# Mutating a minibinder against SmbP

The target is the metal-binding protein SmbP from Nitrospirota.

Target sequence: MMKRKVSPKFFVFMLLGWLVMGTAPVHAASIKQIQEQGQAMVRDAEEMVMHGGMGDGRAILHHCAEVSRQAQAILKLLPAGNSQGREAAPHLEEAIKHCKRVEEMGDKVDPGASLNPAIKARAAAREAMKHLAAMKDDGT

Starting binder sequence: DKDFKIELINTFKKGDLTIYEFLITDTKTGSSDNVFLYKKGDEIYPKAFRKEITKEQFKEMKKLI

Computed backbone of the complex, before any changes:
């Protein structure tokens, strides 16, 4: 998290410099942000399965909601024309799909039944992360 | 030569409890399932809320932890 320390007159000069730098490559920062969000998604997926293995169905539901939210956010951030991003997308969608199954089962089944879709969501999240981790700043 | 293959794929720690996650693969079909063992102090026991494991599988799992 970064604090912006700009006075009004310094802000004017920084705006002019920022406009010139606004043509600088953005893909490198965006790719790092995507990879960091992917790592957070995988961490939530691991917590989901750990708690599910302990029999905690409410923790499965909580972490699956987070995995789904993070996968959706990553899908919106993926750069067009990045081949690894395109390879990651179906796995992100698969993770979301399995987390929806967890949500649909949470009222009606014990944690043992919810664990199967949770494990599948984790597998999908891990597979997506392999592709996200391989994304390159290719300047396209 | 065995009907199954067992891999230790994760270890989780929560307080004095250690949870081992294994992948058991049926060598004939390639079908797999996730099974958990719990360790507290010197005691190791399976969690049976999903799938029963055989004595042979349990013995093999203990070799991996």
């Amino acid at each position: 998290m970064m604090k912006r320390k700009v006075s009004p007159k310094f802000f004017v000069f920084m705006l002019l410099g920022w406009l010139v730098m606004g043509t600088a490559p953005v893909h490198a920062a965006s790719i790092k942000q995507i990879q960091e969000q992917g790592q957070a998604m995988v961490r939530d997926a691991e917590e989901m399965v750990m708690h599910g293995g302990m029999g905690d169905g409410r923790a499965i539901l909580h972490h699956c909601a987070e995995v789904s939210r993070q996968a959706q956010a990553i899908l919106k951030l993926l750069p067009a024309g990045n081949s690894q991003g395109r390879e990651a997308a179906p796995h992100l969608e698969e993770a979301i799909k399995h987390c929806k199954r967890v949500e649909e089962m949470g009222d009606k089944v014990d944690p043992g039944a919810s664990l199967n879709p949770a494990i599948k969501a984790r597998a999908a999240a891990r597979e997506a992360m392999k592709h996200l981790a391989a994304m390159k700043d290719d300047g396209t | 030569d065995k009907d199954f293959k067992i891999e230790l794929i994760n270890t989780f720690k929560k307080g004095d409890l250690t949870i081992y996650e294994f992948l058991i693969t049926d060598t004939k079909t390639g079908s797999s399932d996730n099974v958990f063992l719990y360790k507290k102090g010197d005691e190791i026991y399976p969690k049976a809320f999903r799938k029963e494991i055989t004595k042979e599988q349990f013995k093999e799992m203990k070799k991996l932890i």

All structures and binding effects described here are computed predictions, and none has been measured.

## Step 1: F12Y + K14A + R50I

Here F12Y + K14A + R50I lowers predicted binding. In the starting binder, F12 and K14 on the first strand rest against target M50 and M54, respectively. Binder loop residue R50 lies on target G112 and L115 and hydrogen bonds to target N116. The mutant has no reliable bound model, and no single mutation can be blamed. The starting design remains the running best.

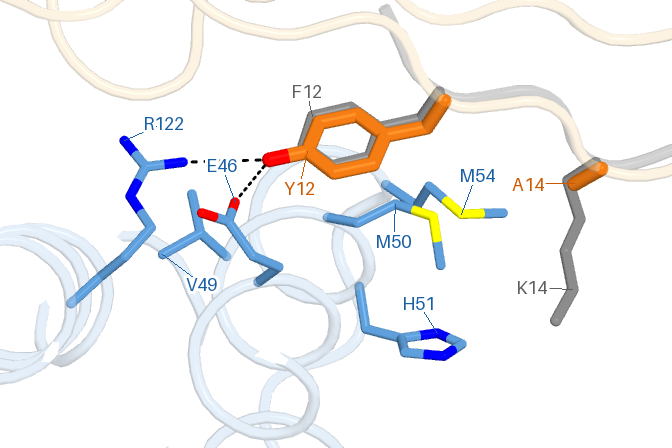
F12Y and K14A near target E46, M50 and M54, with old side chains in gray, new ones in orange and target residues in blue. Throughout, dashed lines are the polar contacts of just the one model drawn; a bond that most other predictions lack is treated as absent in the text.

## Step 2: Y38Q

The Y38Q mutant is predicted to bind more avidly than the running best. Binder Y38, on the third strand, hydrogen bonds to the backbone of target G53 and touches target M54. Glutamine makes no lasting contact, while binder K47 on the fourth strand now meets target M54. Removing the ring may let its neighbors settle more comfortably, outweighing the lost hydrogen bond. Y38Q is carried forward.

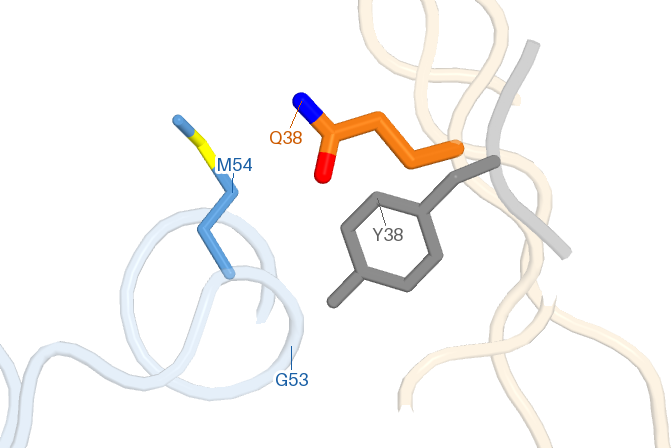
Y38Q beside target G53 and M54.

## Step 3: I19L

For I19L, the computed change in binding is essentially nil. Binder I19, on the second strand, contacts target M54, and leucine also reaches target M50 and G53. Small gains and losses elsewhere include binder R50 trading its packing against target L115 for target N116. The two similarly sized hydrophobic side chains appear to serve equally well, and the binder keeps I19.

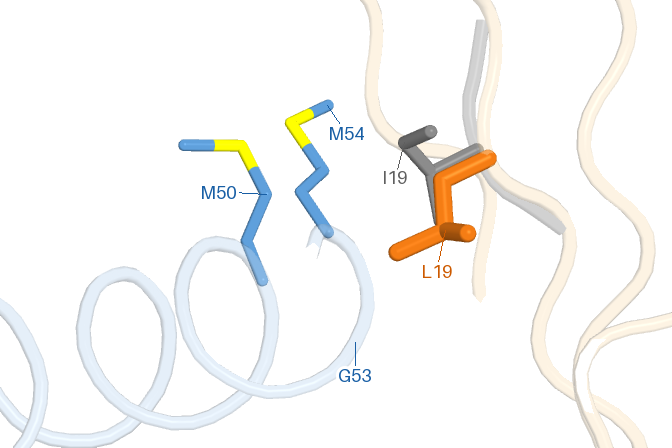
I19L with target M50, G53 and M54.

## Step 4: L17H + I19T + F36L

Under L17H + I19T + F36L, predicted affinity moves sharply downward. On the binder's second strand, L17 grazes target M54 and I19 rests against it. Binder F36, on the third strand, covers target V49, G53 and L115. The mutant cannot be placed with confidence. Adding polarity while shrinking the ring plausibly weakens a hydrophobic patch, though the effects cannot be separated. The set is discarded.

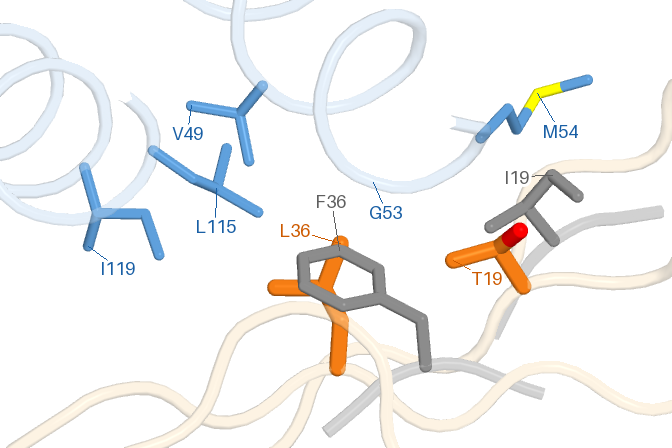
F36L and I19T among target V49, G53, M54 and L115.

## Step 5: N34L

N34L, within the binder's third strand, is predicted to disfavor binding. The asparagine lies against target I119, so a hydrophobic replacement might seem a natural match, yet no convincing complex emerges. The shape or polarity of the amide may matter, but the contacts do not settle why. The binder retains N34.

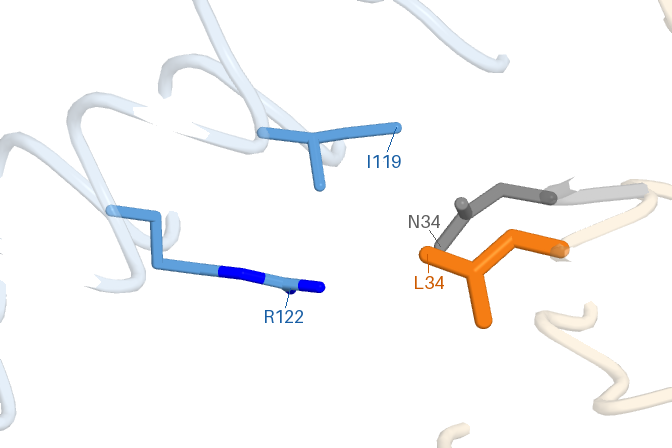
N34L near target I119 and R122.

## Step 6: F12K + F36Y + K47R

For the binder carrying F12K + F36Y + K47R, modelled association is strongly disfavored relative to the running best. Beforehand, binder F12 contacts target E46 and M50, binder F36 covers target V49, G53 and L115, and binder K47 meets target M54. The mutant's placement is uncertain. Burying a charge or a hydroxyl in largely nonpolar surroundings could be costly, but neither effect is isolated. None of the mutations is kept.

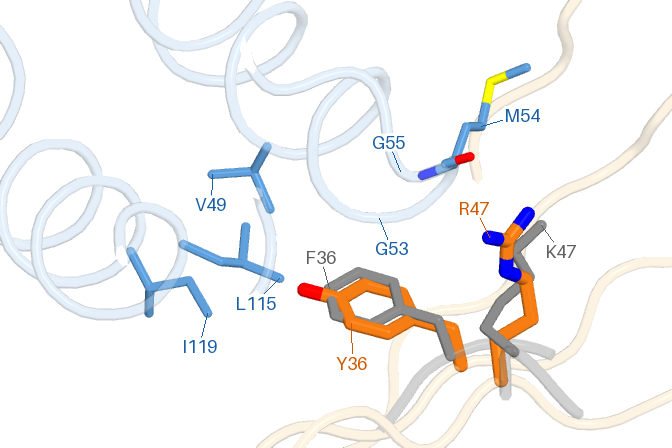
K47R and F36Y, overlaid on the earlier design's pose, near target V49, G53, M54 and L115.

## Step 7: K14Y + F49Y + R50N

Here K14Y + F49Y + R50N greatly raises predicted binding. Where binder K14 touches only target M50, tyrosine spreads across target M50, H51 and M54. In the loop, binder F49 contacts target G53, G55, P111 and L115, whereas tyrosine lies along target G53, M54 and G55 and hydrogen bonds to that methionine's backbone. Binder N50 preserves the arginine's contact with target L115 and adds packing and a hydrogen bond to target N116.

Elsewhere, binder F36 reaches target I119, while binder N10 loses its hydrogen bond to target E46 and binder K47 leaves target M54. Broader aromatic packing and the loop's new hydrogen bonds probably outweigh these losses, although the credit belongs to the set. All three mutations are carried forward.

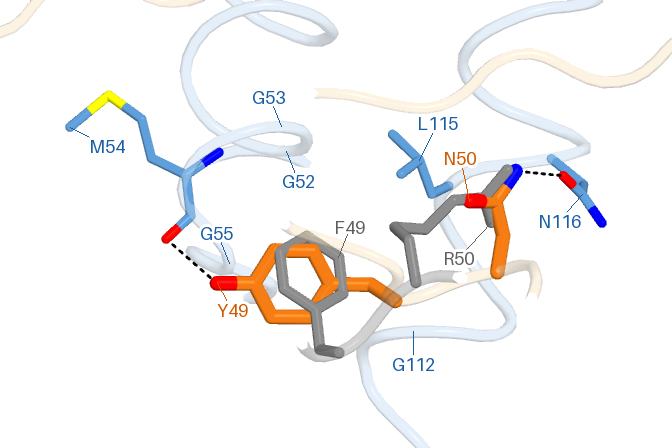
F49Y and R50N with target G53, M54, G55, L115 and N116.

## Step 8: K47H

The K47H mutant is expected to bind far less avidly than the running best. Both lysine and histidine merely brush target G53, so direct contact explains little. The differences appear in the nearby binder loop, where Y49 loses its packing and hydrogen bond with target M54, and N50 its hydrogen bond to target N116. The lysine may help position that loop, and it stays.

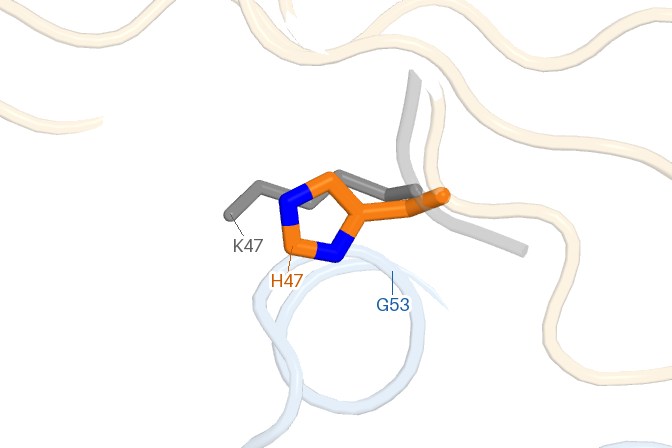
K47H next to target G53.

## Step 9: E21Q

For E21Q, the computed change in binding is a large decrease. Binder E21, on the second strand, forms a salt bridge with target R122. Glutamine has nearly the same size but no charge, and the mutant yields no dependable complex. Such a close substitution suggests that the charge itself matters. The running best is unchanged.

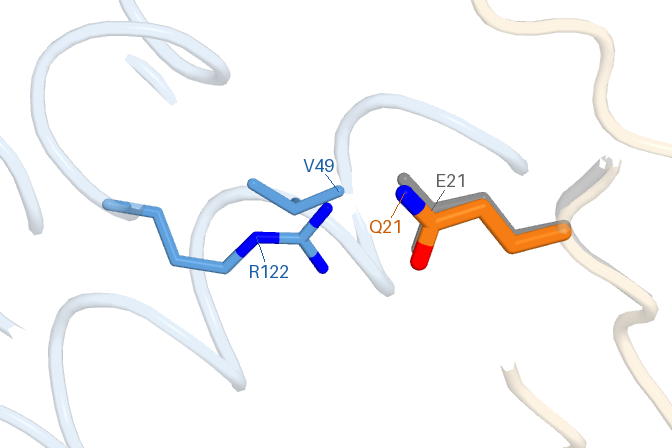
E21Q, overlaid on the earlier design's pose, with target V49 and R122.

## Step 10: F12Y + N34E + N50Y

Under F12Y + N34E + N50Y, predicted affinity falls steeply. Binder Y12 keeps the ring's contact with target M50 and adds hydrogen bonds to target E46 and R122. Binder E34 still touches target I119. Binder Y50 stays on target L115 but gives up the asparagine's packing and hydrogen bond with target N116. That loss, or a charge placed beside isoleucine, may be responsible, and extra hydrogen bonds evidently guarantee no gain. The set is dropped.

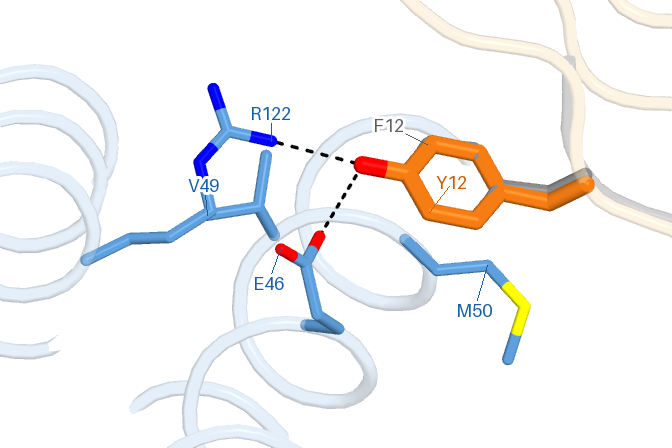
F12Y among target E46, V49, M50 and R122.

## Step 11: K51V

K51V, within the binder's loop, is predicted to favor binding. Neither side chain contacts the target consistently, so the effect is presumably indirect, perhaps because branched valine restricts the loop. Binder Y49 leaves target M54 and instead hydrogen bonds to the backbones of target G53 and G55. Binder F12 gains contact with target E46, while binder F36 releases target I119. K51V joins the running best.

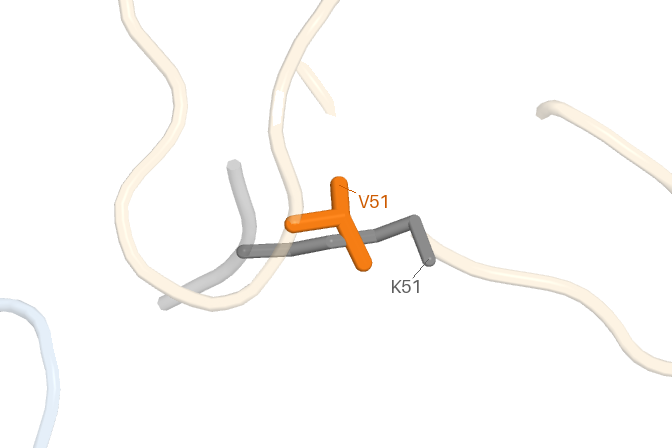
K51V, with no target residue close enough to be drawn.

## Step 12: N50I

For the binder carrying N50I, computed association is much less favorable than for the running best. Binder N50 now rests on target G112 and hydrogen bonds to its backbone and to target N116. The isoleucine side chain cannot make these bonds and touches target L115 instead. Neighboring binder Y49 also loses its hydrogen bond to target G53 and its contact with target P111. The amide appears to anchor the loop and is retained.

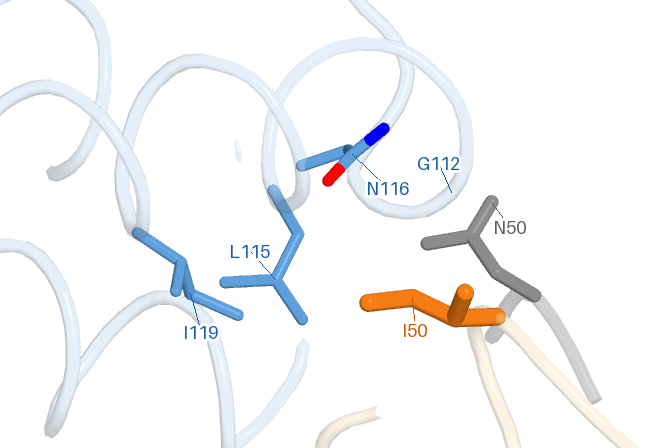
N50I near target G112, L115 and N116.

## Step 13: F12I + N34S + K47R

Here F12I + N34S + K47R greatly lowers predicted binding. Binder F12 lies against target E46 and M50, binder N34 meets target I119, and binder K47 skims target G53. The mutant gives no trustworthy arrangement to compare. Smaller side chains at binder positions 12 and 34 could leave gaps, but the arginine could also contribute. The running best stands.

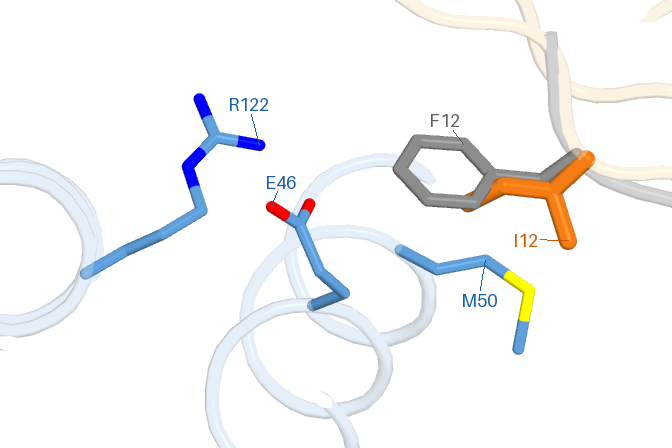
F12I, overlaid on the earlier design's pose, with target E46, M50 and R122.

## Step 14: E21L

The E21L mutant is predicted to bind much less avidly than the running best. Leucine cannot replace the salt bridge between binder E21 and target R122, and the bound arrangement again becomes uncertain. Polar glutamine and nonpolar leucine both fare badly, strengthening the inference that this site needs a negative charge. The glutamate stays.

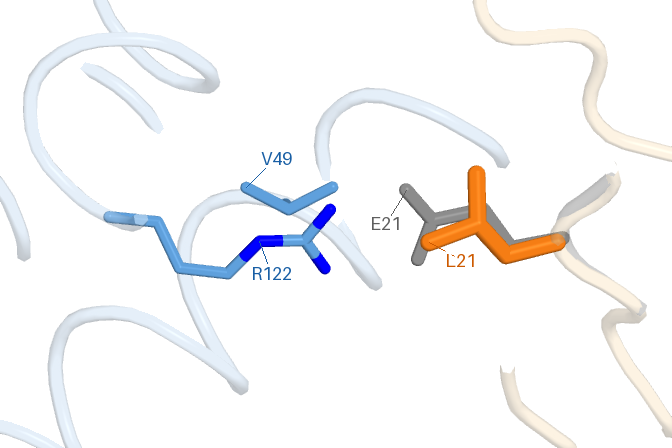
E21L, overlaid on the earlier design's pose, beside target V49 and R122.

## Step 15: F12M + E21D + Y49N

For F12M + E21D + Y49N, the computed change in binding is a steep decrease. The mutations remove binder F12's ring from target E46 and M50, and shorten the acid facing target R122. They also remove binder Y49, which hydrogen bonds to the backbones of target G53 and G55 and packs against these glycines and target P111 and L115. Lost reach and aromatic surface are plausible causes, but there is no credible complex to inspect. The set is discarded.

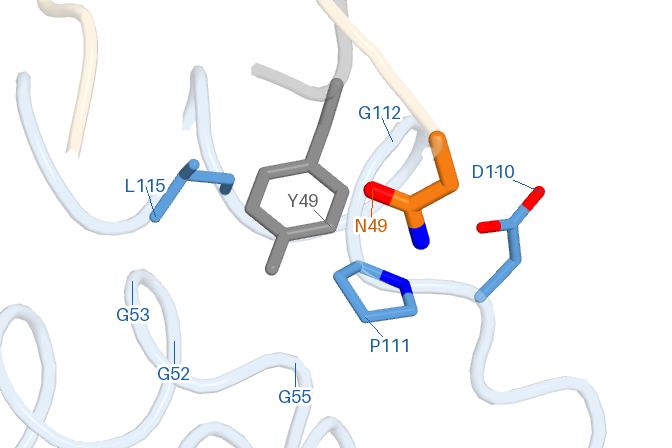
Y49N, overlaid on the earlier design's pose, among target G53, G55, P111 and L115.

## Step 16: N10G

Under N10G, modelled affinity drops sharply. In the running best, binder N10 on the first strand once more hydrogen bonds to target E46, whereas glycine makes no stable contact. Binder F12 also loses target E46, and binder Y49 loses its packing and hydrogen bond with target G53, although binder F36 regains target I119. Besides deleting the amide, glycine may loosen the strand. The asparagine is kept.

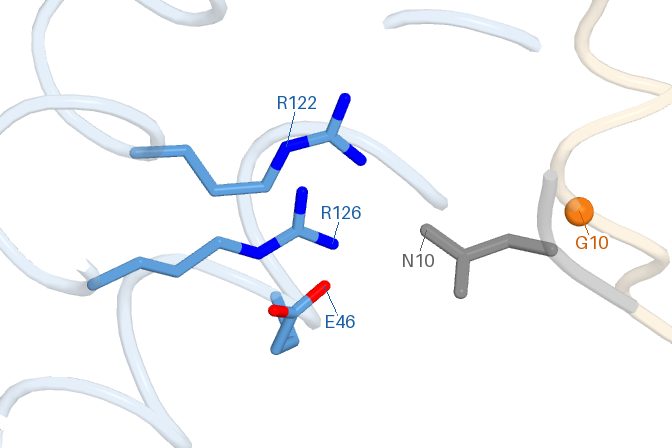
N10G near target E46, R122 and R126.

## Step 17: F36Q

F36Q, within the binding face, is predicted to disfavor binding strongly. Binder F36 spans target V49, G53 and L115, and with glutamine no well-defined complex is found. A flat ring probably suits the space above a glycine flanked by hydrophobic side chains, where an amide would shed water for little return. The binder keeps F36.

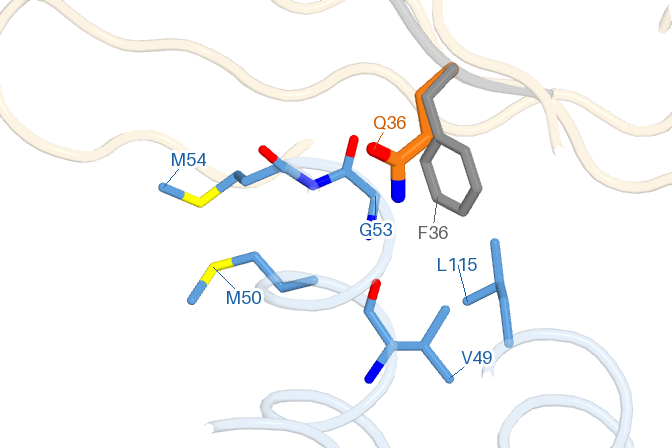
F36Q, overlaid on the earlier design's pose, with target V49, G53 and L115.

## Step 18: I24L

For the binder carrying I24L, predicted association is favored over the running best. This second-strand position makes no persistent target contact with either side chain, and the only interface change is that binder Y49 leaves target L115. The contacts do not explain the gain, which might arise within the binder's own fold. I24L is carried forward.

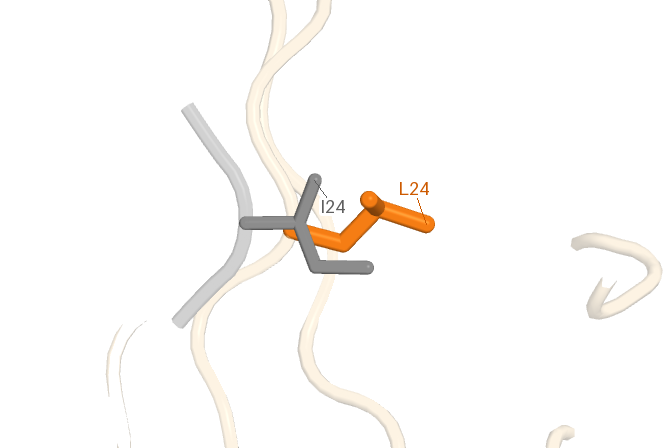
I24L, with no target residue near enough to be shown.

## The overall best design

The best design carries K14Y + I24L + Y38Q + F49Y + R50N + K51V and is predicted to bind far better than the starting design, with a confidently modelled interface.

Final binder sequence: DKDFKIELINTFKYGDLTIYEFLLTDTKTGSSDNVFLQKKGDEIYPKAYNVEITKEQFKEMKKLI

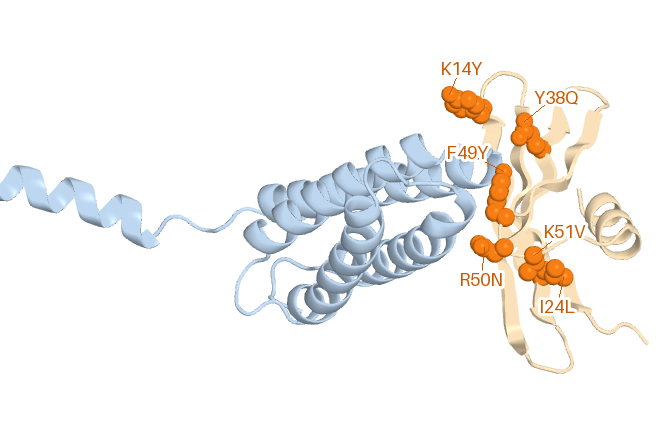
The whole final complex, with the target in pale blue, the binder in pale orange and side chains that differ from the start as orange spheres.

## What SmbP wants from a binder

The predictions favor aromatic and hydrophobic strand residues laid across the target's helices. Binder F36 covers target V49, G53 and L115, and isoleucine or leucine at binder position 19 meets target M54. Binder F12 lies on target E46 and M50, and binder Y14 on target M50, H51 and M54, although support for these two rings comes only from combined mutations.

Around this packing, the predictions favor specific polar partners: binder E21 for target R122, binder N10 for target E46, and binder N50 for the backbone of target G112. Binder Y49 combines a ring with hydrogen bonds to the backbones of target G53 and G55. Binder Q38, K47, V51 and L24 are also preferred despite little or no direct contact.

The predictions argue against neutralizing binder E21, replacing binder F36 with a polar amide, or reducing binder N10 to glycine. They also disfavor histidine at binder position 47 and aliphatic replacements for binder N34 or N50, even though hydrophobic target residues lie close by.